# Side-chain substitutions in a minibinder against a Paraburkholderia DUF4148 protein

The surface that the binder covers on this DUF4148 domain-containing protein from Paraburkholderia is mostly helical. Alanines, leucines and other nonpolar residues lie among charged side chains, and a 74-residue minibinder meets them with two helices and the loop between.

Target sequence: MQRQSIKTASLSFGVALVVATSAHAAPDYADLACQAEAHSAQAIARDRDAGVSKESELRKIMLESEQMPYETAMRARAELPAFVNGLYGKYANVPATDVYPKYLAYCRGQLAKGRGAQ

Starting binder: MSEEEREIEEAIREVREIIAELTFLLYIMLFPVGTSVNGKASEEEREFAREMKKAIKPLKEMLKELKRMREELR

The two are predicted to dock like this:
């Protein structure tokens, strides 16, 4: 009875992913997270560069989070304000067109440090 | 709990966490775009969203299989 278990090798998450990826490379989920965050940061920076106040941007996040599932909304309200505060404060001089590539490079650099020799 | 049951429970938890993370990232990418002054997702953003949805689907199927395996342990 091994057809659906993909052999006994599927007993752990790491082994299950290896079986799923032995025919094709699995997505790099951590890199996908970097890309998603970079897109989000650039969207916020586009609002900033269009003249949206910091306070109005924070209010938009709160209103839009009401349309998300509960746990997603909680994380958005915990995490997106930090992007807003940074983009309107310390990184206010970074134009929106530069935000995506700069955040992506930073995020990938942090990911490489967590993976050791990368 | 047997070692096999423990490994399956760990795998379920890990897969569920990855699904939850990808789902969260999909929402935060799409919703900030929807709050933008211009109000439109770019084609790059829409294509990335489709890629994330494609990555989530096989994880959901794996989660179903792991749950089935758990039910079969006695």

At the start, the binder's first helix runs from target Y29, past A33, A36 and H39, to target E64, M68, T72 and R75. The loop hydrogen-bonds to target D47, and the second helix lies along target L32, Q35, A36 and H39.

All structures and outcomes here are computed, and none has been measured in an experiment. Each variant is built on and compared with the template, meaning the best design up to that point. Substitutions always refer to the binder.

## E21->A + E65->Q

The E21->A + E65->Q variant is predicted to associate with the target less readily than the template. Binder E21, in the first helix, forms a salt bridge with target R75; alanine still touches R75 but cannot pair with its charge. Position 65, in the second helix, makes no lasting contact as either residue. The binder also repositions, gaining some contacts and losing others. The broken salt bridge is a plausible cause, though the two substitutions are not separated. Neither is kept.

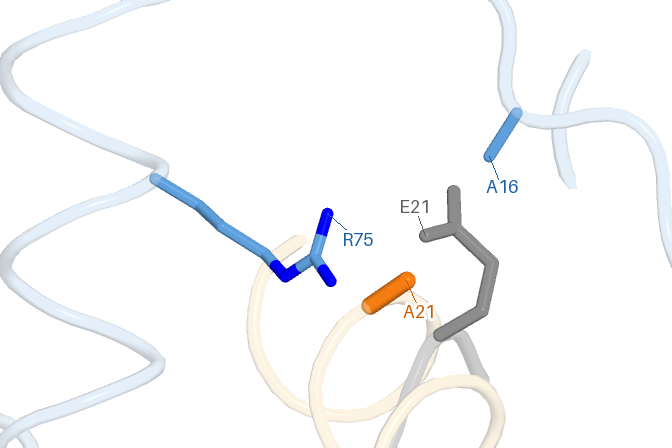
Close-up of E21->A with target A16 and R75, showing the old side chain in gray, the new one in orange and target residues in blue. In every panel, a dashed line is a polar contact in that particular model; the text goes by what most predictions agree on, which may be fewer bonds.

## M29->K

Our calculations indicate that M29->K disfavors complex formation. Binder M29, in the first helix, rests against target H39. With lysine there, no reliable bound arrangement emerges, so the new contacts are unknown. Lysine is about as long as methionine, but its charge may be costly to bury here. M29 stays.

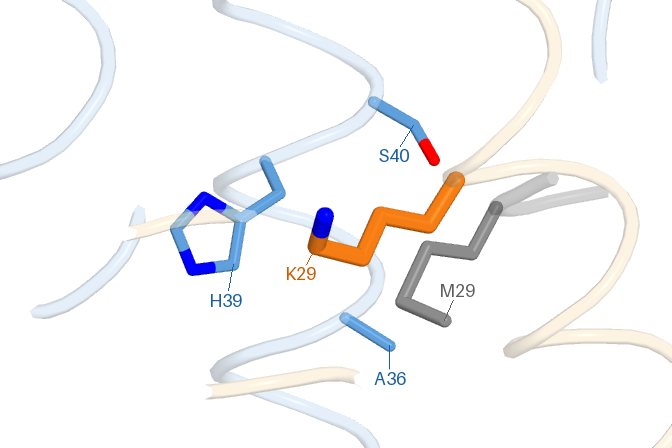
Close-up of M29->K with target A36, H39 and S40.

## F48->I

The F48->I variant is predicted to lose a great deal of affinity. From the second helix, binder F48 spreads its ring over target L32, Q35, A36 and H39. The isoleucine variant cannot be placed on the target with confidence. A smaller, branched side chain probably cannot cover this patch as a flat ring does, and F48 is retained.

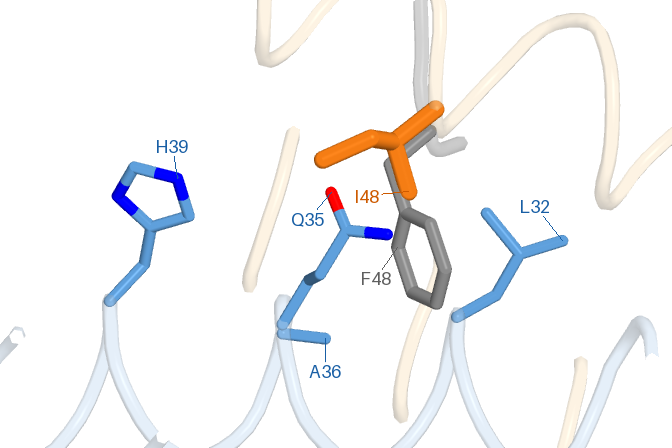
Close-up of F48->I with target L32, Q35, A36 and H39.

## E14->M

E14->M is expected to leave the binder less able to bind the target. Neither glutamate nor methionine at this first-helix position holds a contact with the target. The binder settles differently and its T35 gains a hydrogen bond to target K60, which does not explain the decline. The template is unchanged.

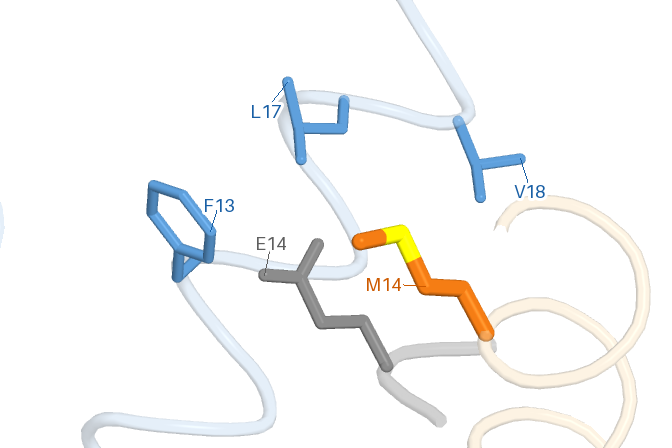
Close-up of E14->M with target F13, L17 and V18.

## V37->K

The V37->K variant is modelled as associating about as readily as the template. Binder V37, in the loop, touches target A50 and hydrogen-bonds through its backbone to target D47. Lysine maintains neither contact, and the binder shifts. These contacts appear dispensable in this template, but the substitution brings no advantage and is dropped.

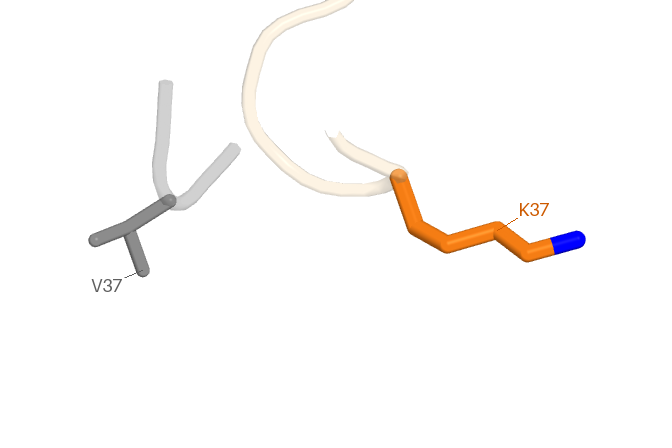
Close-up of V37->K with the old binder laid onto the new pose and no target residue near enough to draw.

## L25->I

By our calculations, L25->I works against complex formation. Both side chains sit in the first helix against target A33 and A36. With isoleucine, however, the binder moves: its E45 loses a salt bridge to target R46, and its F48 leaves target H39. Small alanines let a helix approach closely, so the fit may be sensitive to side-chain shape. L25 stays.

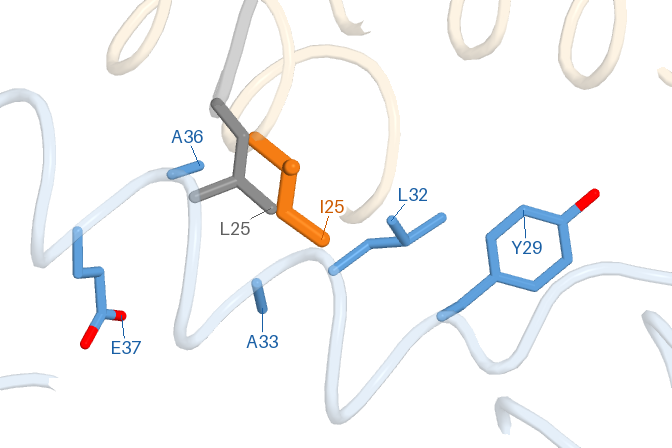
Close-up of L25->I with target Y29, L32, A33, A36 and E37.

## E14->P + F48->S

The E14->P + F48->S variant loses predicted affinity, and its placement on the target is uncertain. Serine removes the binder ring that covers target L32, Q35, A36 and H39. Binder E14 has no regular target partner, but proline could distort the first helix. Both positions have already suffered from other substitutions, so either could be responsible. The pair is discarded.

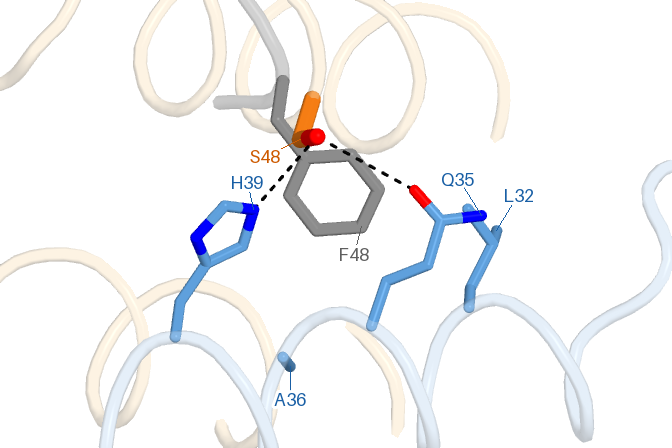
Close-up of F48->S with target L32, Q35, A36 and H39.

## F31->M

F31->M is expected to make the binder better able to bind the target. Binder F31, late in the first helix, lies against target E64 and M68. Methionine keeps these partners and also reaches target L80 as the binder adjusts its position. A flexible nonpolar chain may fit between these side chains better than a rigid ring. This variant becomes the template.

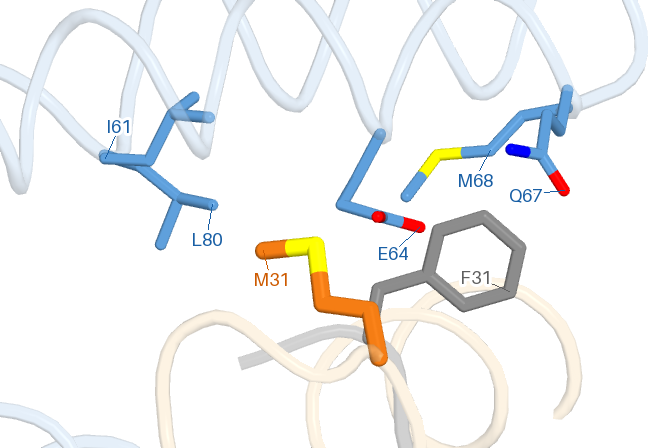
Close-up of F31->M with target I61, E64, Q67, M68 and L80.

## M29->F

The M29->F variant is predicted to associate less readily than the template. Here binder M29 touches target A36 as well as H39. Phenylalanine keeps H39 and adds a backbone hydrogen bond to target S40, but loses A36. The binder moves, and its M52 also leaves A36, while its P32 and T35 gain contacts. Together with the lysine result, this suggests that the site prefers a side chain both uncharged and flexible. M29 is retained.

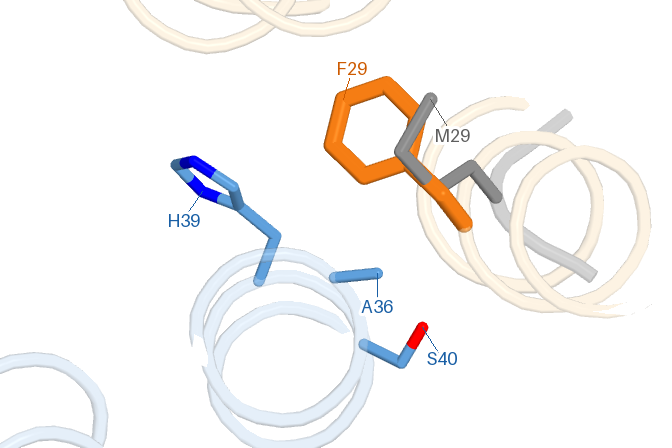
Close-up of M29->F with target A36, H39 and S40.

## L25->M

Our calculations indicate that L25->M disfavors the complex. Methionine still meets target A33 and A36, but the binder is displaced and its M52 loses target A36. New backbone hydrogen bonds to target S40 and D47 evidently do not compensate. As with isoleucine, the same partners are reached from a different position, which suggests that leucine's shape matters. L25 stays.

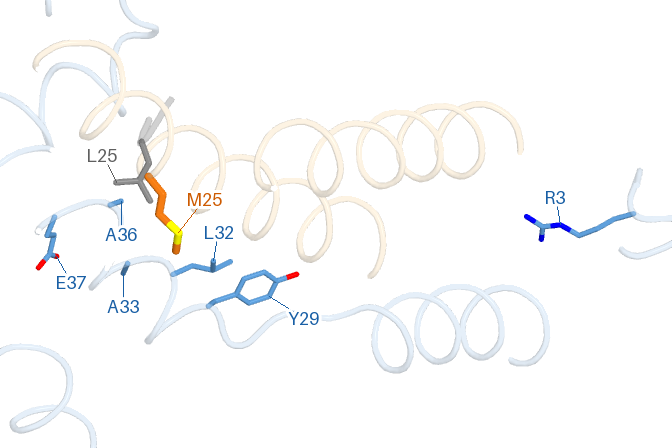
Close-up of L25->M with target R3, Y29, L32, A33, A36 and E37.

## L22->F

The L22->F variant keeps about the same predicted affinity. Binder L22, in the first helix, leans on target Y29, and the larger ring extends to target I6 and L32 as well. Further contacts appear elsewhere, including one between binder M62 and target V18. There seems to be room for the bulk, but added contact brings no clear benefit, and the substitution is not kept.

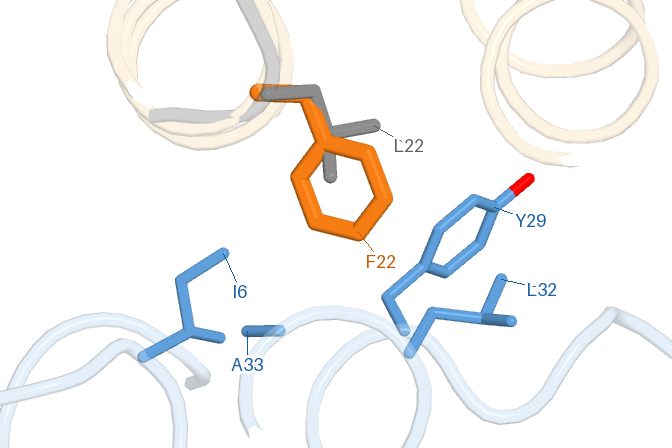
Close-up of L22->F with target I6, Y29, L32 and A33.

## V15->T + F24->Y

V15->T + F24->Y is expected to improve the binder's ability to bind. Both positions are in the first helix. Binder V15 has no persistent contact, and threonine only grazes target G14. Binder F24 lies against target R75 and A76, and tyrosine adds target T72. A ring with a hydroxyl may suit this partly polar patch, but neither substitution is tried alone, so the credit cannot be assigned. Both enter the template.

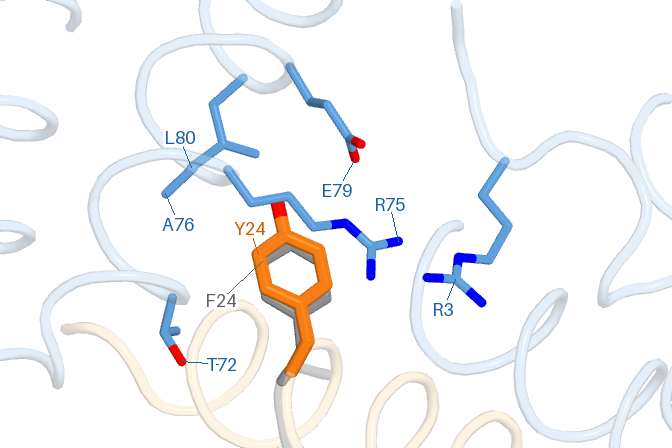
Close-up of F24->Y with target R3, T72, R75, A76, E79 and L80.

## F48->L

The F48->L variant is predicted to associate far less readily than the template. Of the patch covered by the ring, target L32, Q35, A36 and H39, leucine retains only Q35. The salt bridge from binder E45 to target R46 also disappears. Leucine and isoleucine both fall well short, so hydrophobicity alone seems insufficient and the ring's breadth probably matters. F48 stays.

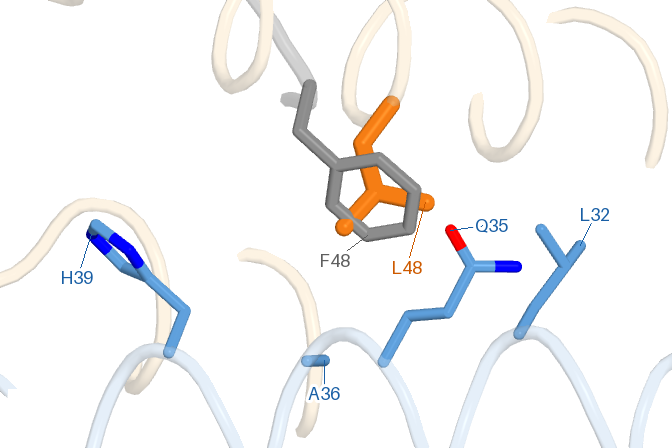
Close-up of F48->L with target L32, Q35, A36 and H39.

## Y27->I

In our calculations, Y27->I favors complex formation. Binder Y27, in the first helix, contacts target M68, P69 and T72. Isoleucine gives up P69 and keeps the others, with the binder reseated. A compact nonpolar side chain may nestle more easily against the methionine, although the contacts alone do not explain the gain. I27 is carried forward.

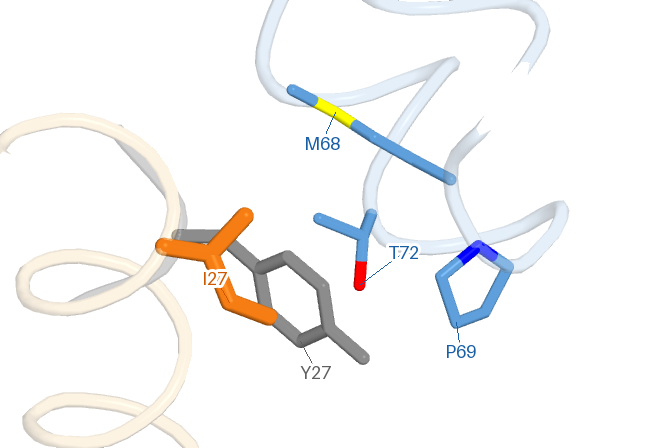
Close-up of Y27->I with target M68, P69 and T72.

## P32->M

The P32->M variant is predicted to gain affinity. In this template binder P32, near the end of the first helix, touches target E64. Methionine instead reaches target S40 and I44. As the binder shifts, its T35 meets target E64, its V37 backbone bonds to target D47 and its E4 touches target L11, while its L25 and M52 leave target A36 and its E45 leaves target H39. The longer nonpolar reach toward I44 may help, as may freeing the backbone from proline's constraint. M32 joins the template.

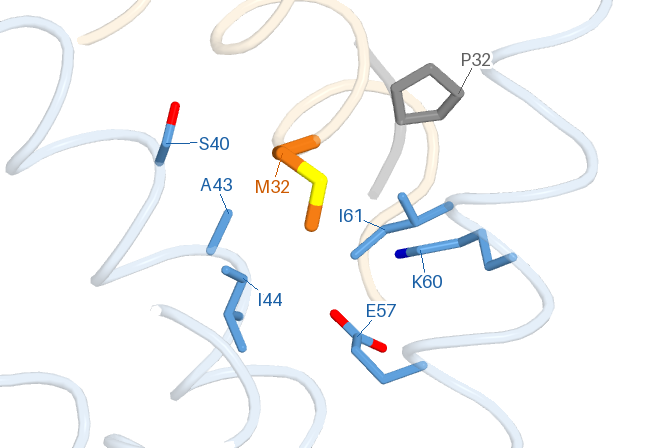
Close-up of P32->M with target S40, A43, I44, E57, K60 and I61, the old binder laid onto the new pose.

## E65->L

E65->L is expected to leave the binder about as able to bind as before. Neither side chain engages the target consistently from this second-helix position, and the only contact lost is between binder E4 and target L11. Leucine apparently finds nothing to cover, and it is not adopted.

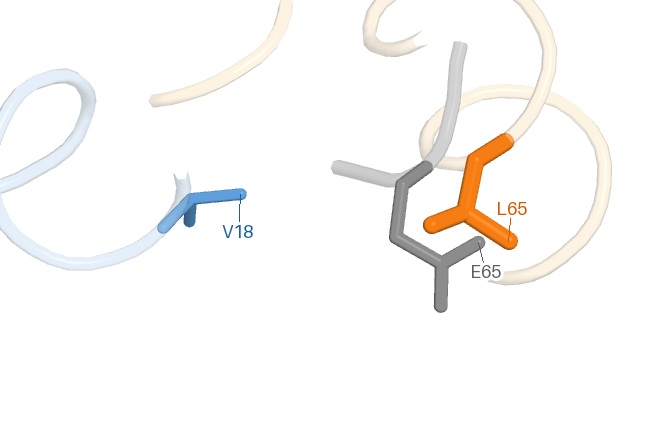
Close-up of E65->L with target V18.

## I8->T

The I8->T variant is modelled as associating about as readily as the template. Binder I8, early in the first helix, touches target L11, whereas the smaller, polar threonine does not. Binder E4 also loses L11, and binder M62 loses target S22. These peripheral contacts seem to contribute little. The template keeps I8.

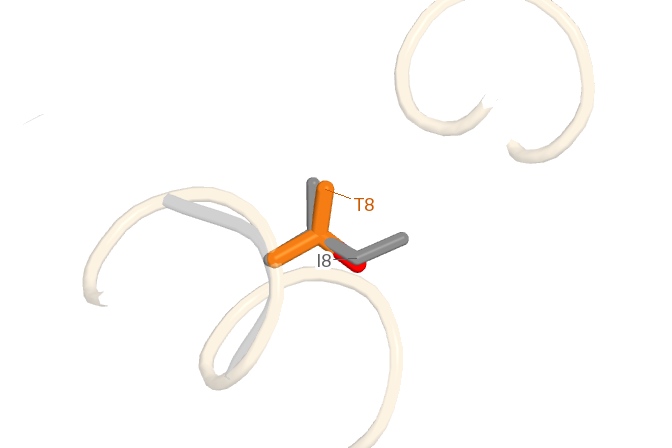
Close-up of I8->T with the old binder laid onto the new pose and no target residue near enough to draw.

## E4->Y

Our calculations indicate that E4->Y is roughly neutral toward complex formation. Binder E4, near the start of the first helix, touches target L11, but tyrosine finds no stable partner. Binder E21 gains target I6, while binder I27 and M62 lose target T72 and S22, respectively. Again the contact with L11 appears expendable, and the substitution is not kept.

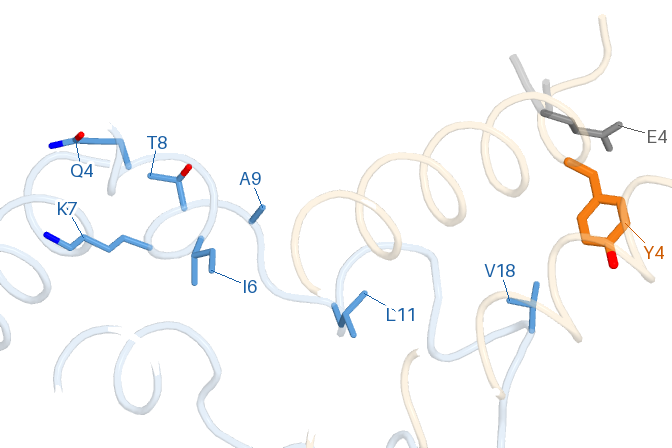
Close-up of E4->Y with target Q4, I6, K7, T8, A9, L11 and V18.

## The final design and what the target wants

The best design carries V15->T + F24->Y + Y27->I + F31->M + P32->M. It is predicted to bind far better than the starting binder, with a confidently modelled interface.

Final binder: MSEEEREIEEAIRETREIIAELTYLLIIMLMMVGTSVNGKASEEEREFAREMKKAIKPLKEMLKELKRMREELR

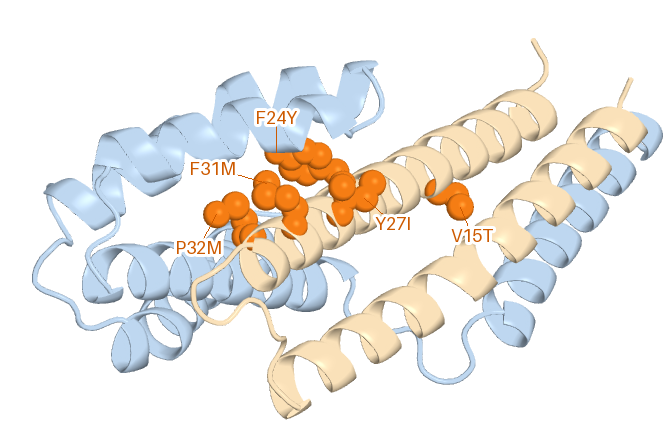
The whole final complex, with the target in pale blue, the binder in pale orange and the side chains that differ from the start as orange spheres.

The predictions favor keeping the binder's central contacts. Position 48 wants phenylalanine's broad ring over target L32, Q35, A36 and H39. Position 25 does best with leucine beside target A33, and position 29 with methionine against target H39. Glutamate at 21, paired with target R75, is probably worth keeping, though it is only replaced as part of a pair.

Toward the end of the first helix, the predictions favor nonpolar, nonaromatic side chains: isoleucine at 27 against target M68 and T72, methionine at 31 against target E64 and M68, and methionine at 32 against target S40 and I44. Tyrosine at 24, over target T72, R75 and A76, is supported only together with threonine at 15.

Binder positions 4, 8, 22, 37 and 65 tolerate the single substitutions tried, without a predicted benefit. The changes to avoid are a smaller side chain at 48, lysine or phenylalanine at 29, isoleucine or methionine at 25, and replacing E14, even though it holds no contact with the target.